Minibinder design against a Megasphaera DUF4406 domain-containing protein

The binder covered a phenylalanine-rich surface of the target, a DUF4406 domain-containing protein from Megasphaera. This surface was made of strands and loops, with a helix at one side. The binder had 86 residues, and its first helix and first strand did most of the covering.

Target sequence: MKKKRLFYVSHPYGGNPENEKAVQDIIDEMSGRKLRPNSFIFMPFGDDSKFVSPIHILGSLYDAIPYIDGLDLCLSLLRRCDGIILCGDWQHSRGCMAEYGYAKASGIPVFFFPREA

Starting binder: GSLKDIIKNEIIEILENNPDWETEILFKDEIGGKEKEVSLRLARSEDDDGLVEVVREVDGKEEETYLSFDELDKYLDKVLGKLIKD

Co-folded model of the target and the binder:
């Protein structure tokens, strides 16, 4: 039987609707196992993976609440996930780096869907 | 550390700590003058706790290799070195 796992999609946001589209495209590509040009994917194999996007779930609150309160909500969601997938230019995102640090501290496995090489 | 080293270390850590996980590195490589999709599936060996099974698949053909974690570190340096340019 395939294991059912839930993965947190970590992607820069900054209140930018283009990032919502980018995350949807990434989820579609991971689900279809589609490679971007000059890139690679590191992800789980052989399971029934599901993806959750804090941008799609909480993005509408970006301008409505303080940044740190939004981050707290995102980390609460991540805590319930089986893994994190670091996407886009995550190394230069305050939110992504906080999520990465949380995953490392809490033992949540880290996966990657890097941007084009 | 470099991005290559960060990603390599996360792959190794997952395999060290999660014997029931199977993972995959999926990429394109030039083989015989043509770009082909390569799947590297990585999982702890069911028969030997010290080994990682690496299954390389190209065009539906699979090759199986068993590596210690020390050998895997060197193998991933080579694979990720081609894929990650800083």
């Amino acid at each position: 039987m395939k294991k059912k796992r839930l993965f947190y999609v970590s992607h820069p946001y900054g209140g930018n609707p283009e990032n919502e589209k980018a995350v949807q495209d990434i989820i579609d590509e991971m689900s279809g196992r589609k490679l971007r040009p000059n890139s690679f994917i590191f992800m789980p194999f052989g399971d029934d993976s599901k993806f959750v996007s804090p941008i799609h779930i909480l993005g509408s609150l970006y301008d409505a609440i303080p940044y740190i309160d939004g981050l707290d909500l995102c980390l609460s969601l991540l805590r319930r996930c089986d893994g994190i997938i670091l996407c886009g230019d995550w190394q230069h995102s305050r939110g992504c780096m906080a999520e990465y640090g949380y995953a490392k501290a809490s033992g949540i496995p880290v996966f990657f869907f890097p941007r084009e090489a | 550390g470099s991005l290559k080293d960060i990603i390599k270390n996360e792959i190794i850590e997952i395999l060290e700590n999660n014997p029931d996980w199977e993972t995959e590195i999926l990429f394109k490589d030039e083989i015989g003058g043509k770009e082909k999709e390569v799947s590297l599936r990585l999982a702890r060996s069911e028969d030997d706790d010290g080994l990682v099974e690496v299954v390389r698949e190209v065009d539906g053909k699979e090759e199986e290799t068993y590596l210690s974690f020390d050998e895997l570190d060197k193998y991933l340096d080579k694979v990720l070195g081609k894929l990650i340019k800083d």

All structures were computer models, and every effect on binding was predicted from them rather than measured. Each mutant was made from the best binder so far, called the parent, and compared with it.

The affinity of the L3A+D20R+L26I+K28I mutant was predicted to stay level with the parent's. In the binder's loop, R20 gave up the salt bridge that aspartate had made with target K3. On the first strand, I26 traded side-chain contact with target R33 and I41 for L35 but kept its backbone hydrogen bond to I41, while I28 met L35 as lysine had. Helix position 3 remained peripheral. The set was not kept.

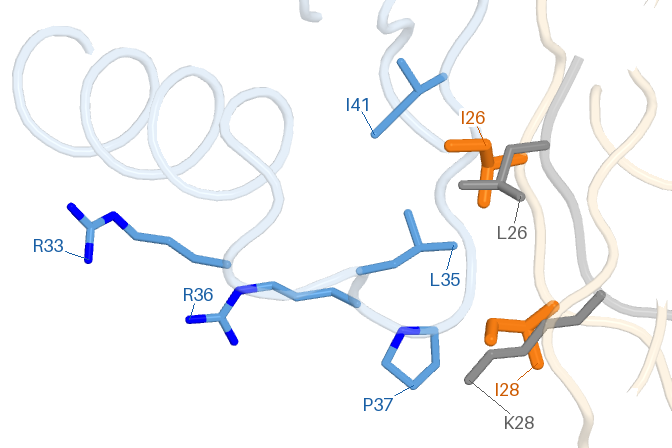
L26I and K28I near target R33, L35 and I41, with old side chains gray, new ones orange and target residues blue. Here and below, any dashes link polar atoms that lie close in one sampled model; the description keeps to bonds found in a majority of the models.

In the models, I7V+N18H+K28F+E46P seemed favorable to binding, and it became the parent. V7, in the first helix, still lay against target F40 and F112. Loop residue H18 rested on target P109, which asparagine had only grazed, and F28 offered target L35 an aromatic ring in place of a charged chain. Position 46 had no steady contact before or after. More nonpolar contact may have helped, but no single mutation could be credited.

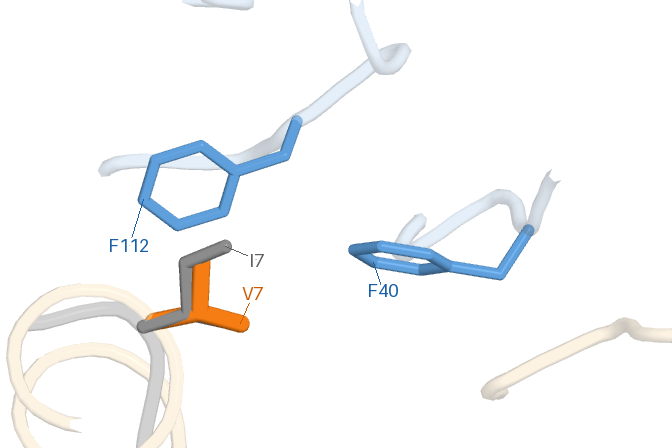
I7V beside target F40 and F112.

Judged against the parent, E10H greatly diminished predicted binding and was dropped. From the first helix, E10 had hydrogen-bonded to target Y100, formed a salt bridge with K104 and lain against V110 and F112. Histidine, bulkier and mostly neutral, probably could not serve both polar partners, and the mutant could not be placed reliably on the target.

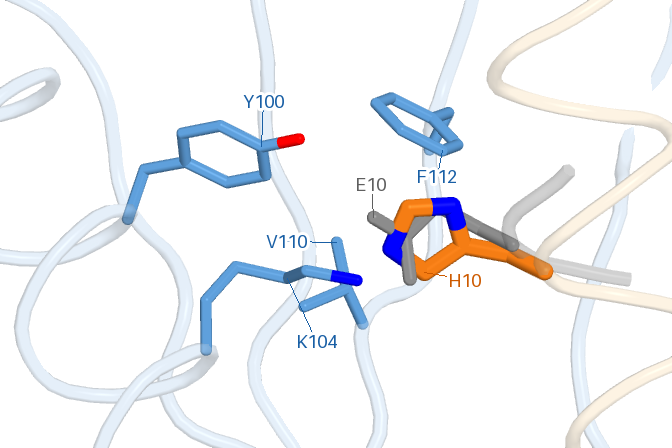
E10H with target Y100, K104, V110 and F112.

The L26K mutant's computed affinity stayed about level, so the parent remained. Lysine kept leucine's contacts with target L35 and I41, including the backbone hydrogen bond. It added a hydrogen bond to the backbone of target R33 but came near that residue's positive charge, and the two effects may have cancelled.

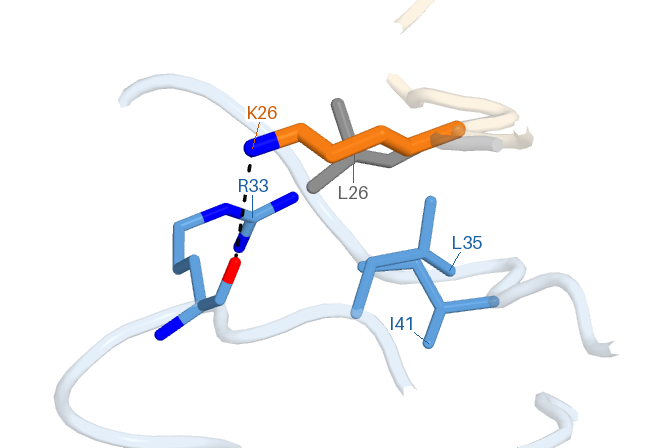
L26K among target R33, L35 and I41.

V7L+I25F+L26T+L83F appeared very unfavorable to predicted binding and was discarded. L7 kept target F112 but lost F40, and F83, in the second helix, left F40 for N38. On the strand, F25 pressed on target F40 and F42, which isoleucine had only brushed, while T26 lost I41 and its backbone hydrogen bond. The salt bridge from binder E24 to target R33 also went. Added bulk may have disturbed the strand pairing, though the mutations could not be separated.

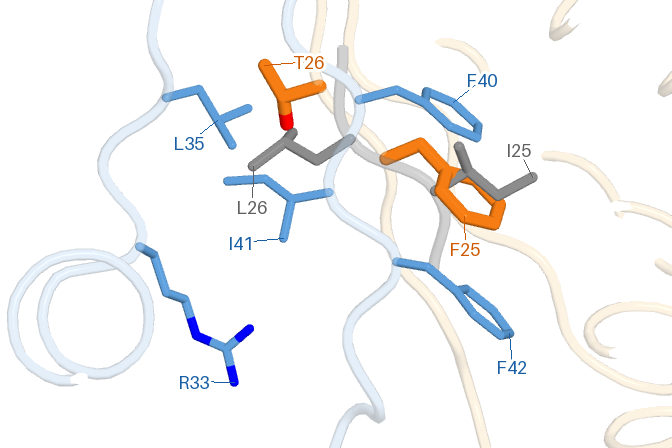
L26T and I25F near target L35, F40, I41 and F42.

Relative to the parent, E10K+I11K+E13L+E24K sharply reduced predicted binding and was not kept. It removed the acids that had paired with target K104 (binder E10 and E13) and R33 (binder E24), and put a charge where binder I11 had touched target F42. Repulsion and lost hydrophobic contact were plausible causes, but no dependable bound arrangement emerged.

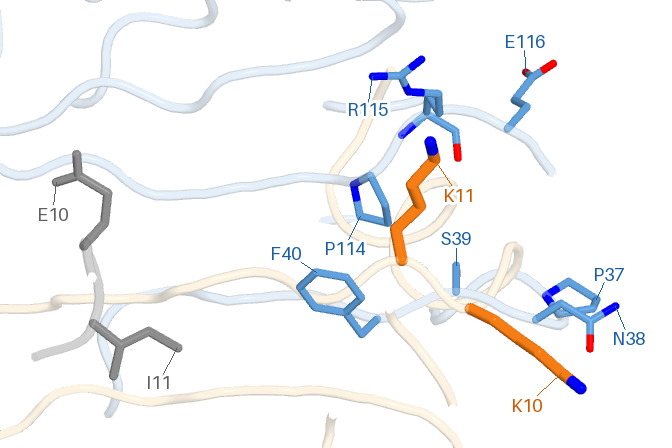
E10K and I11K laid onto the parent's pose, with target residues including F40, P114 and R115.

The E10D mutant's predicted affinity sank far below the parent's, and it was dropped. Aspartate kept the charge but held none of glutamate's contacts steadily, and binder V7 lost target F40. Being one carbon shorter, it probably could not reach target Y100 and K104.

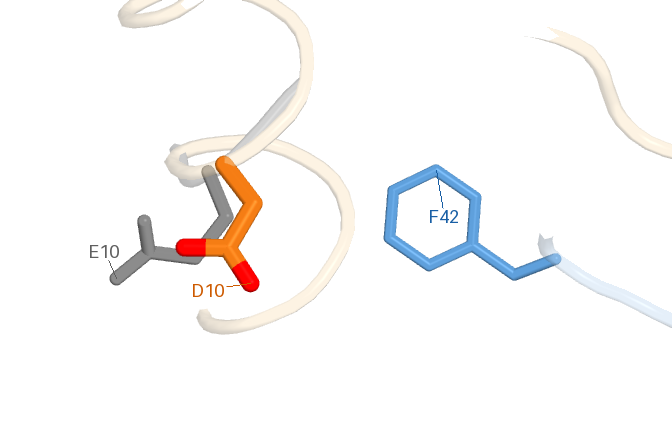
E10D near target F42, with the parent laid onto the mutant's pose.

V7W seemed unfavorable to binding in the models and was set aside. Tryptophan added target F42 and P114 to valine's partners, F40 and F112, but binder I14 lost F42. The large ring may have changed how the helix sat, so touching more of the target brought no benefit.

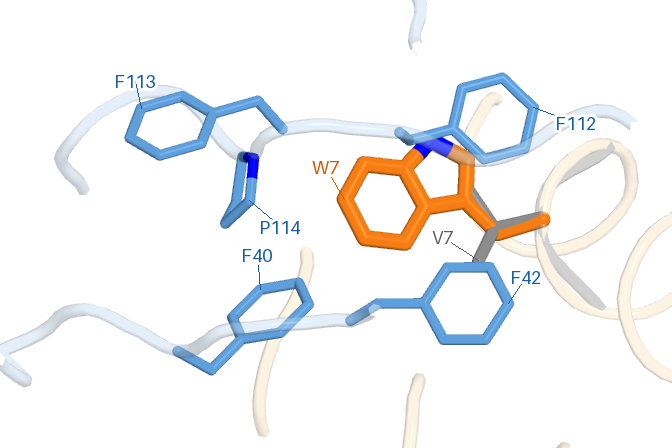
V7W among target F40, F42, F112 and P114.

Compared with the parent, E22V conferred essentially no change in predicted binding and was not adopted. This loop residue kept both its backbone hydrogen bond and its contact with target F45, while minor contacts elsewhere came and went. The acid was apparently dispensable, as a main-chain bond does not require it.

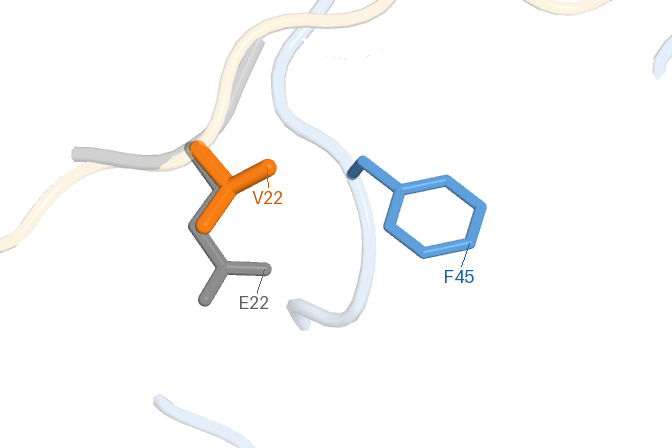
E22V beside target F45.

The L83V mutant's predicted affinity rose far above the parent's, making it the new parent. Near the end of the second helix, valine touched target F40 as leucine had. Binder I84 gained target A117, and binder F27 lost F40. The smaller side chain may have let this end settle better, but the contacts did not explain so large a gain.

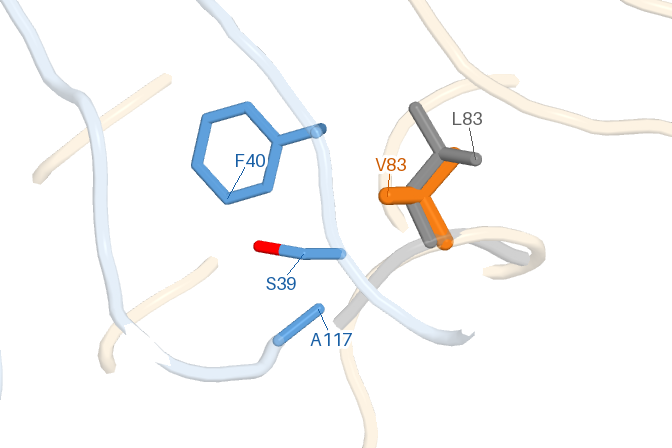
L83V near target S39, F40 and A117.

R41L, on the binder's second strand, appeared strongly unfavorable to modelled binding and was rejected. Leucine still touched target F45, but binder E22 no longer lay against that ring, and binder D20 lost a salt bridge with target R5. Arginine can stack its flat, charged end on an aromatic ring and may also have steadied the acidic binder residues nearby, which leucine could not do.

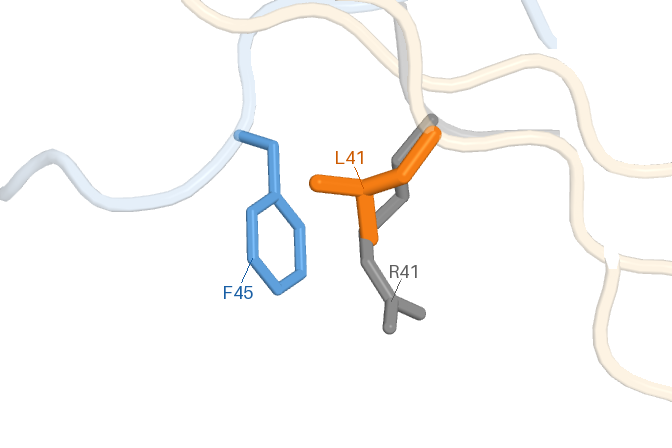
R41L beside target F45.

Judged against the parent, E10I greatly weakened predicted binding and was dropped. Isoleucine could offer neither the hydrogen bond to target Y100 nor the salt bridge to K104, and the binding position became uncertain. Hydrophobicity alone apparently did not suit this site, despite target V110 and F112 nearby.

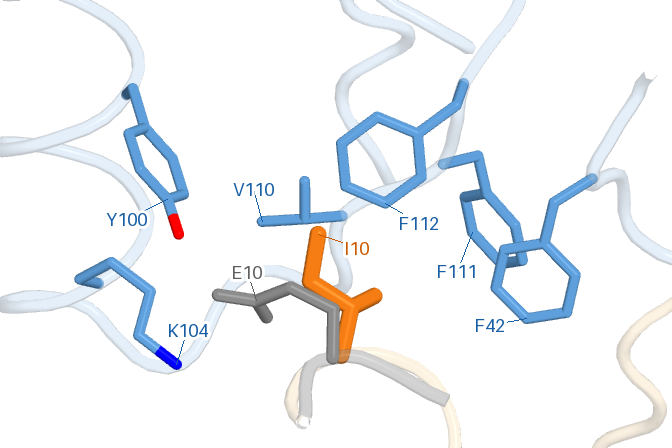
E10I laid onto the parent's pose, with target Y100, K104, V110 and F112.

The F28Q mutant's computed affinity fell below the parent's, so F28 stayed. Glutamine still reached target L35, but its polar amide was probably a poorer partner for leucine than a phenyl ring.

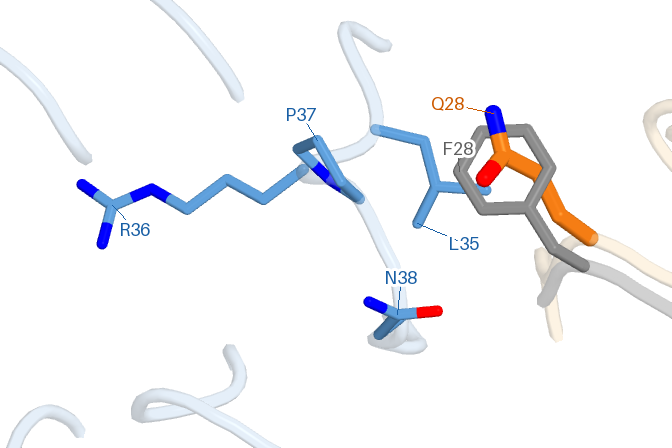
F28Q near target L35, R36 and P37.

E10Q+E22R+R41V+K85Y seemed highly unfavorable to predicted binding and was discarded. The binder shifted, and Q10 exchanged target Y100 and K104 for a hydrogen bond to the backbone of F112. R22 left target F45 and paired with D47, close to the like charge of K2. V41 lost target F45, and Y85, near the binder's end, held no steady contact. Positions 10 and 41 had each proved sensitive alone, so either could have contributed.

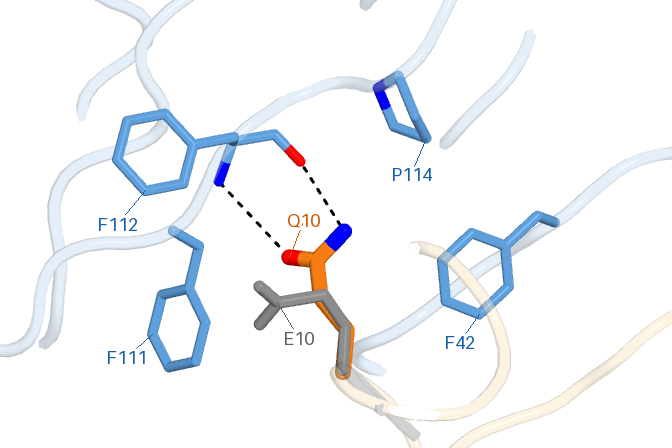
E10Q near target F42, F111 and F112, with the parent laid onto the mutant's pose.

Relative to the parent, F28M diminished predicted binding and was not kept. Methionine retained target L35, while binder E10 lay less closely against target Y100 and binder I84 lost A117. Together with F28Q, this suggested that a broad, rigid ring suited the position better than a flexible chain, polar or not.

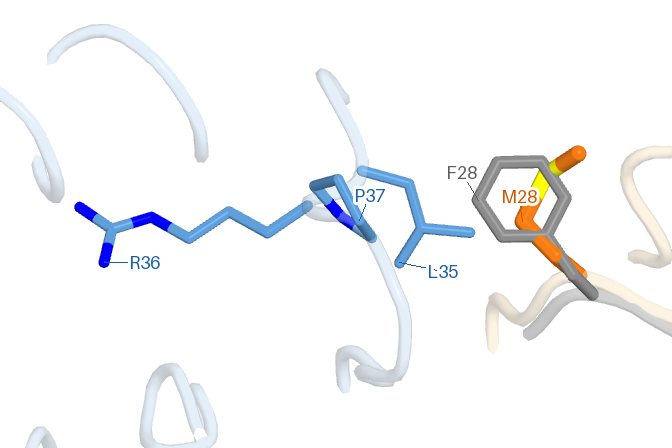
F28M near target L35, R36 and P37.

When E10D was made in the parent carrying V83, its predicted affinity again sank far below the parent's, and it was dropped. The binder shifted, leaving aspartate against target F42 and F111, away from Y100 and K104. New backbone hydrogen bonds from binder E22 and T23 evidently did not compensate.

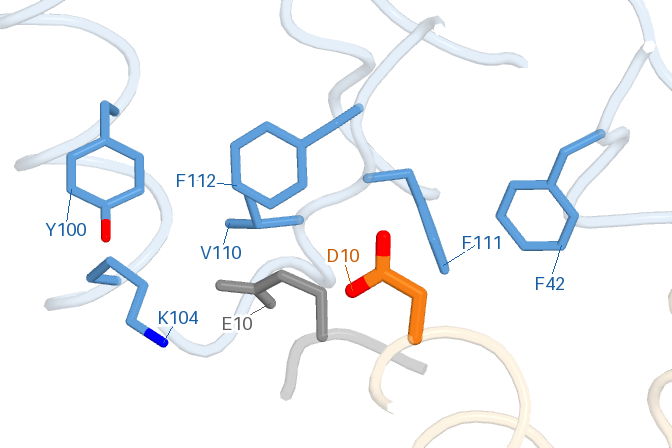
E10D with target F42, Y100, K104 and F111.

T23M appeared very unfavorable to computed binding and was rejected. On the first strand, methionine kept threonine's contact with target F42 and added F111, but binder E10 lost its hydrogen bond to target Y100. The longer side chain may have wedged the helix away from its polar partner.

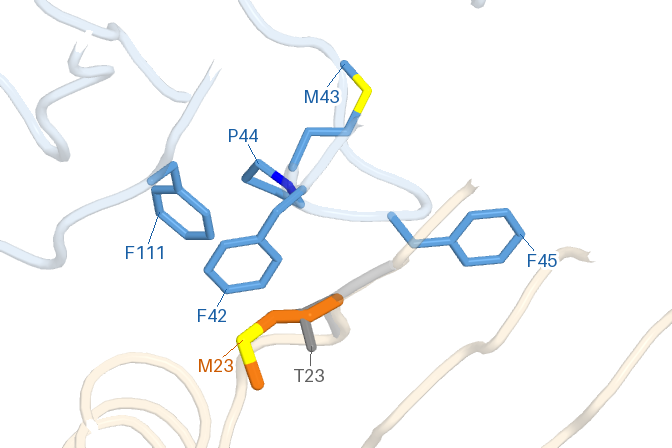
T23M near target F42, M43 and F111.

Against the parent, W21Y conferred improved predicted binding and was carried forward. In the binder's loop, tyrosine kept target R5, F7 and P109, gave up P44 and F111, and hydrogen-bonded to the backbone of D82. Binder D20 gained a backbone hydrogen bond to target R5, although binder E13 lost its salt bridge with K104. A smaller ring with a hydroxyl probably suited this partly polar pocket.

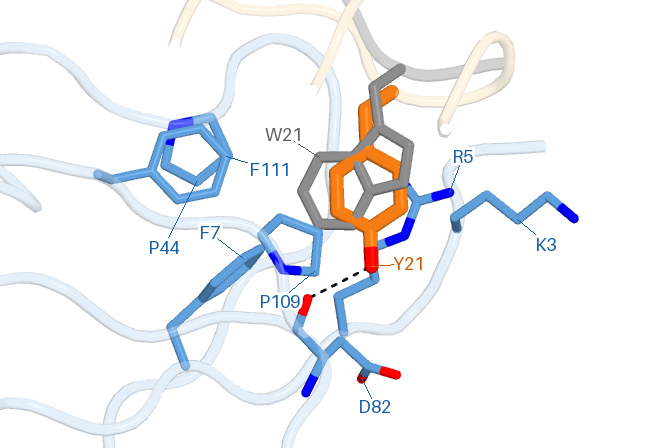
W21Y among target R5, F7, D82 and P109.

The K78R mutant's predicted affinity stayed about level with the parent's, and it was not adopted. Neither side chain at this second-helix position touched the target steadily, and the charge was unchanged.

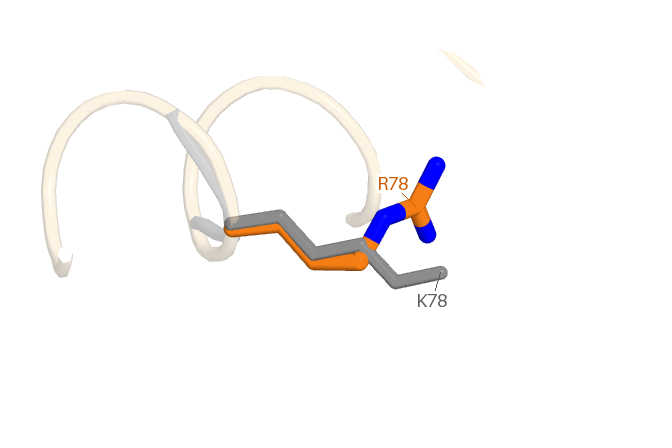
K78R, with no target residue close enough to be drawn.

The best design was the starting binder with I7V+N18H+W21Y+K28F+E46P+L83V. It was predicted to bind far better than the start, through a confidently modelled interface.

Final binder: GSLKDIVKNEIIEILENHPDYETEILFFDEIGGKEKEVSLRLARSPDDDGLVEVVREVDGKEEETYLSFDELDKYLDKVLGKVIKD

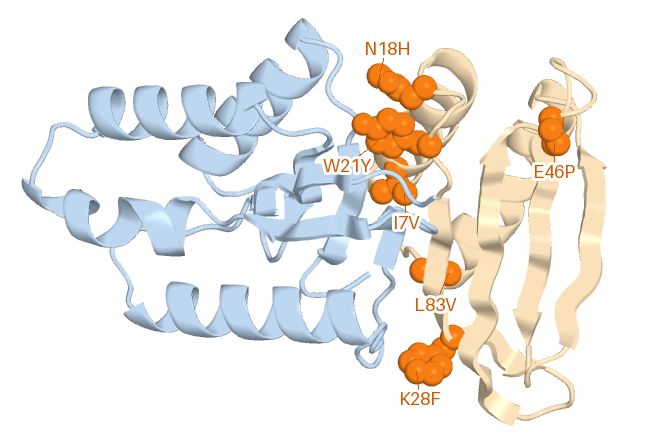
The final complex, with the target pale blue, the binder pale orange and side chains that differ from the start as orange spheres.

Overall, the predictions favored glutamate at binder position 10, with the length and charge to engage target Y100 and K104. Every replacement tried there, even aspartate, fared far worse. Around it, binder V7, I11, I14 and V83 covered target F40, F42, F111 and F112 with aliphatic side chains. The models preferred compact residues at 7, 23 and 83, and disfavored tryptophan, methionine and leucine there, respectively, even where the larger residue touched more of the target.

Binder positions 22, 24 and 26 formed backbone hydrogen bonds with target F45, M43 and I41, and 22 and 26 tolerated some side-chain changes while those bonds held. At the margins, the predictions favored tyrosine at 21 beside target R5 and D82, phenylalanine at 28 against target L35, and arginine at 41 against target F45. They argued against flexible chains at 28, short aliphatic ones at 41, and any added bulk that pulled binder E10 from its partners.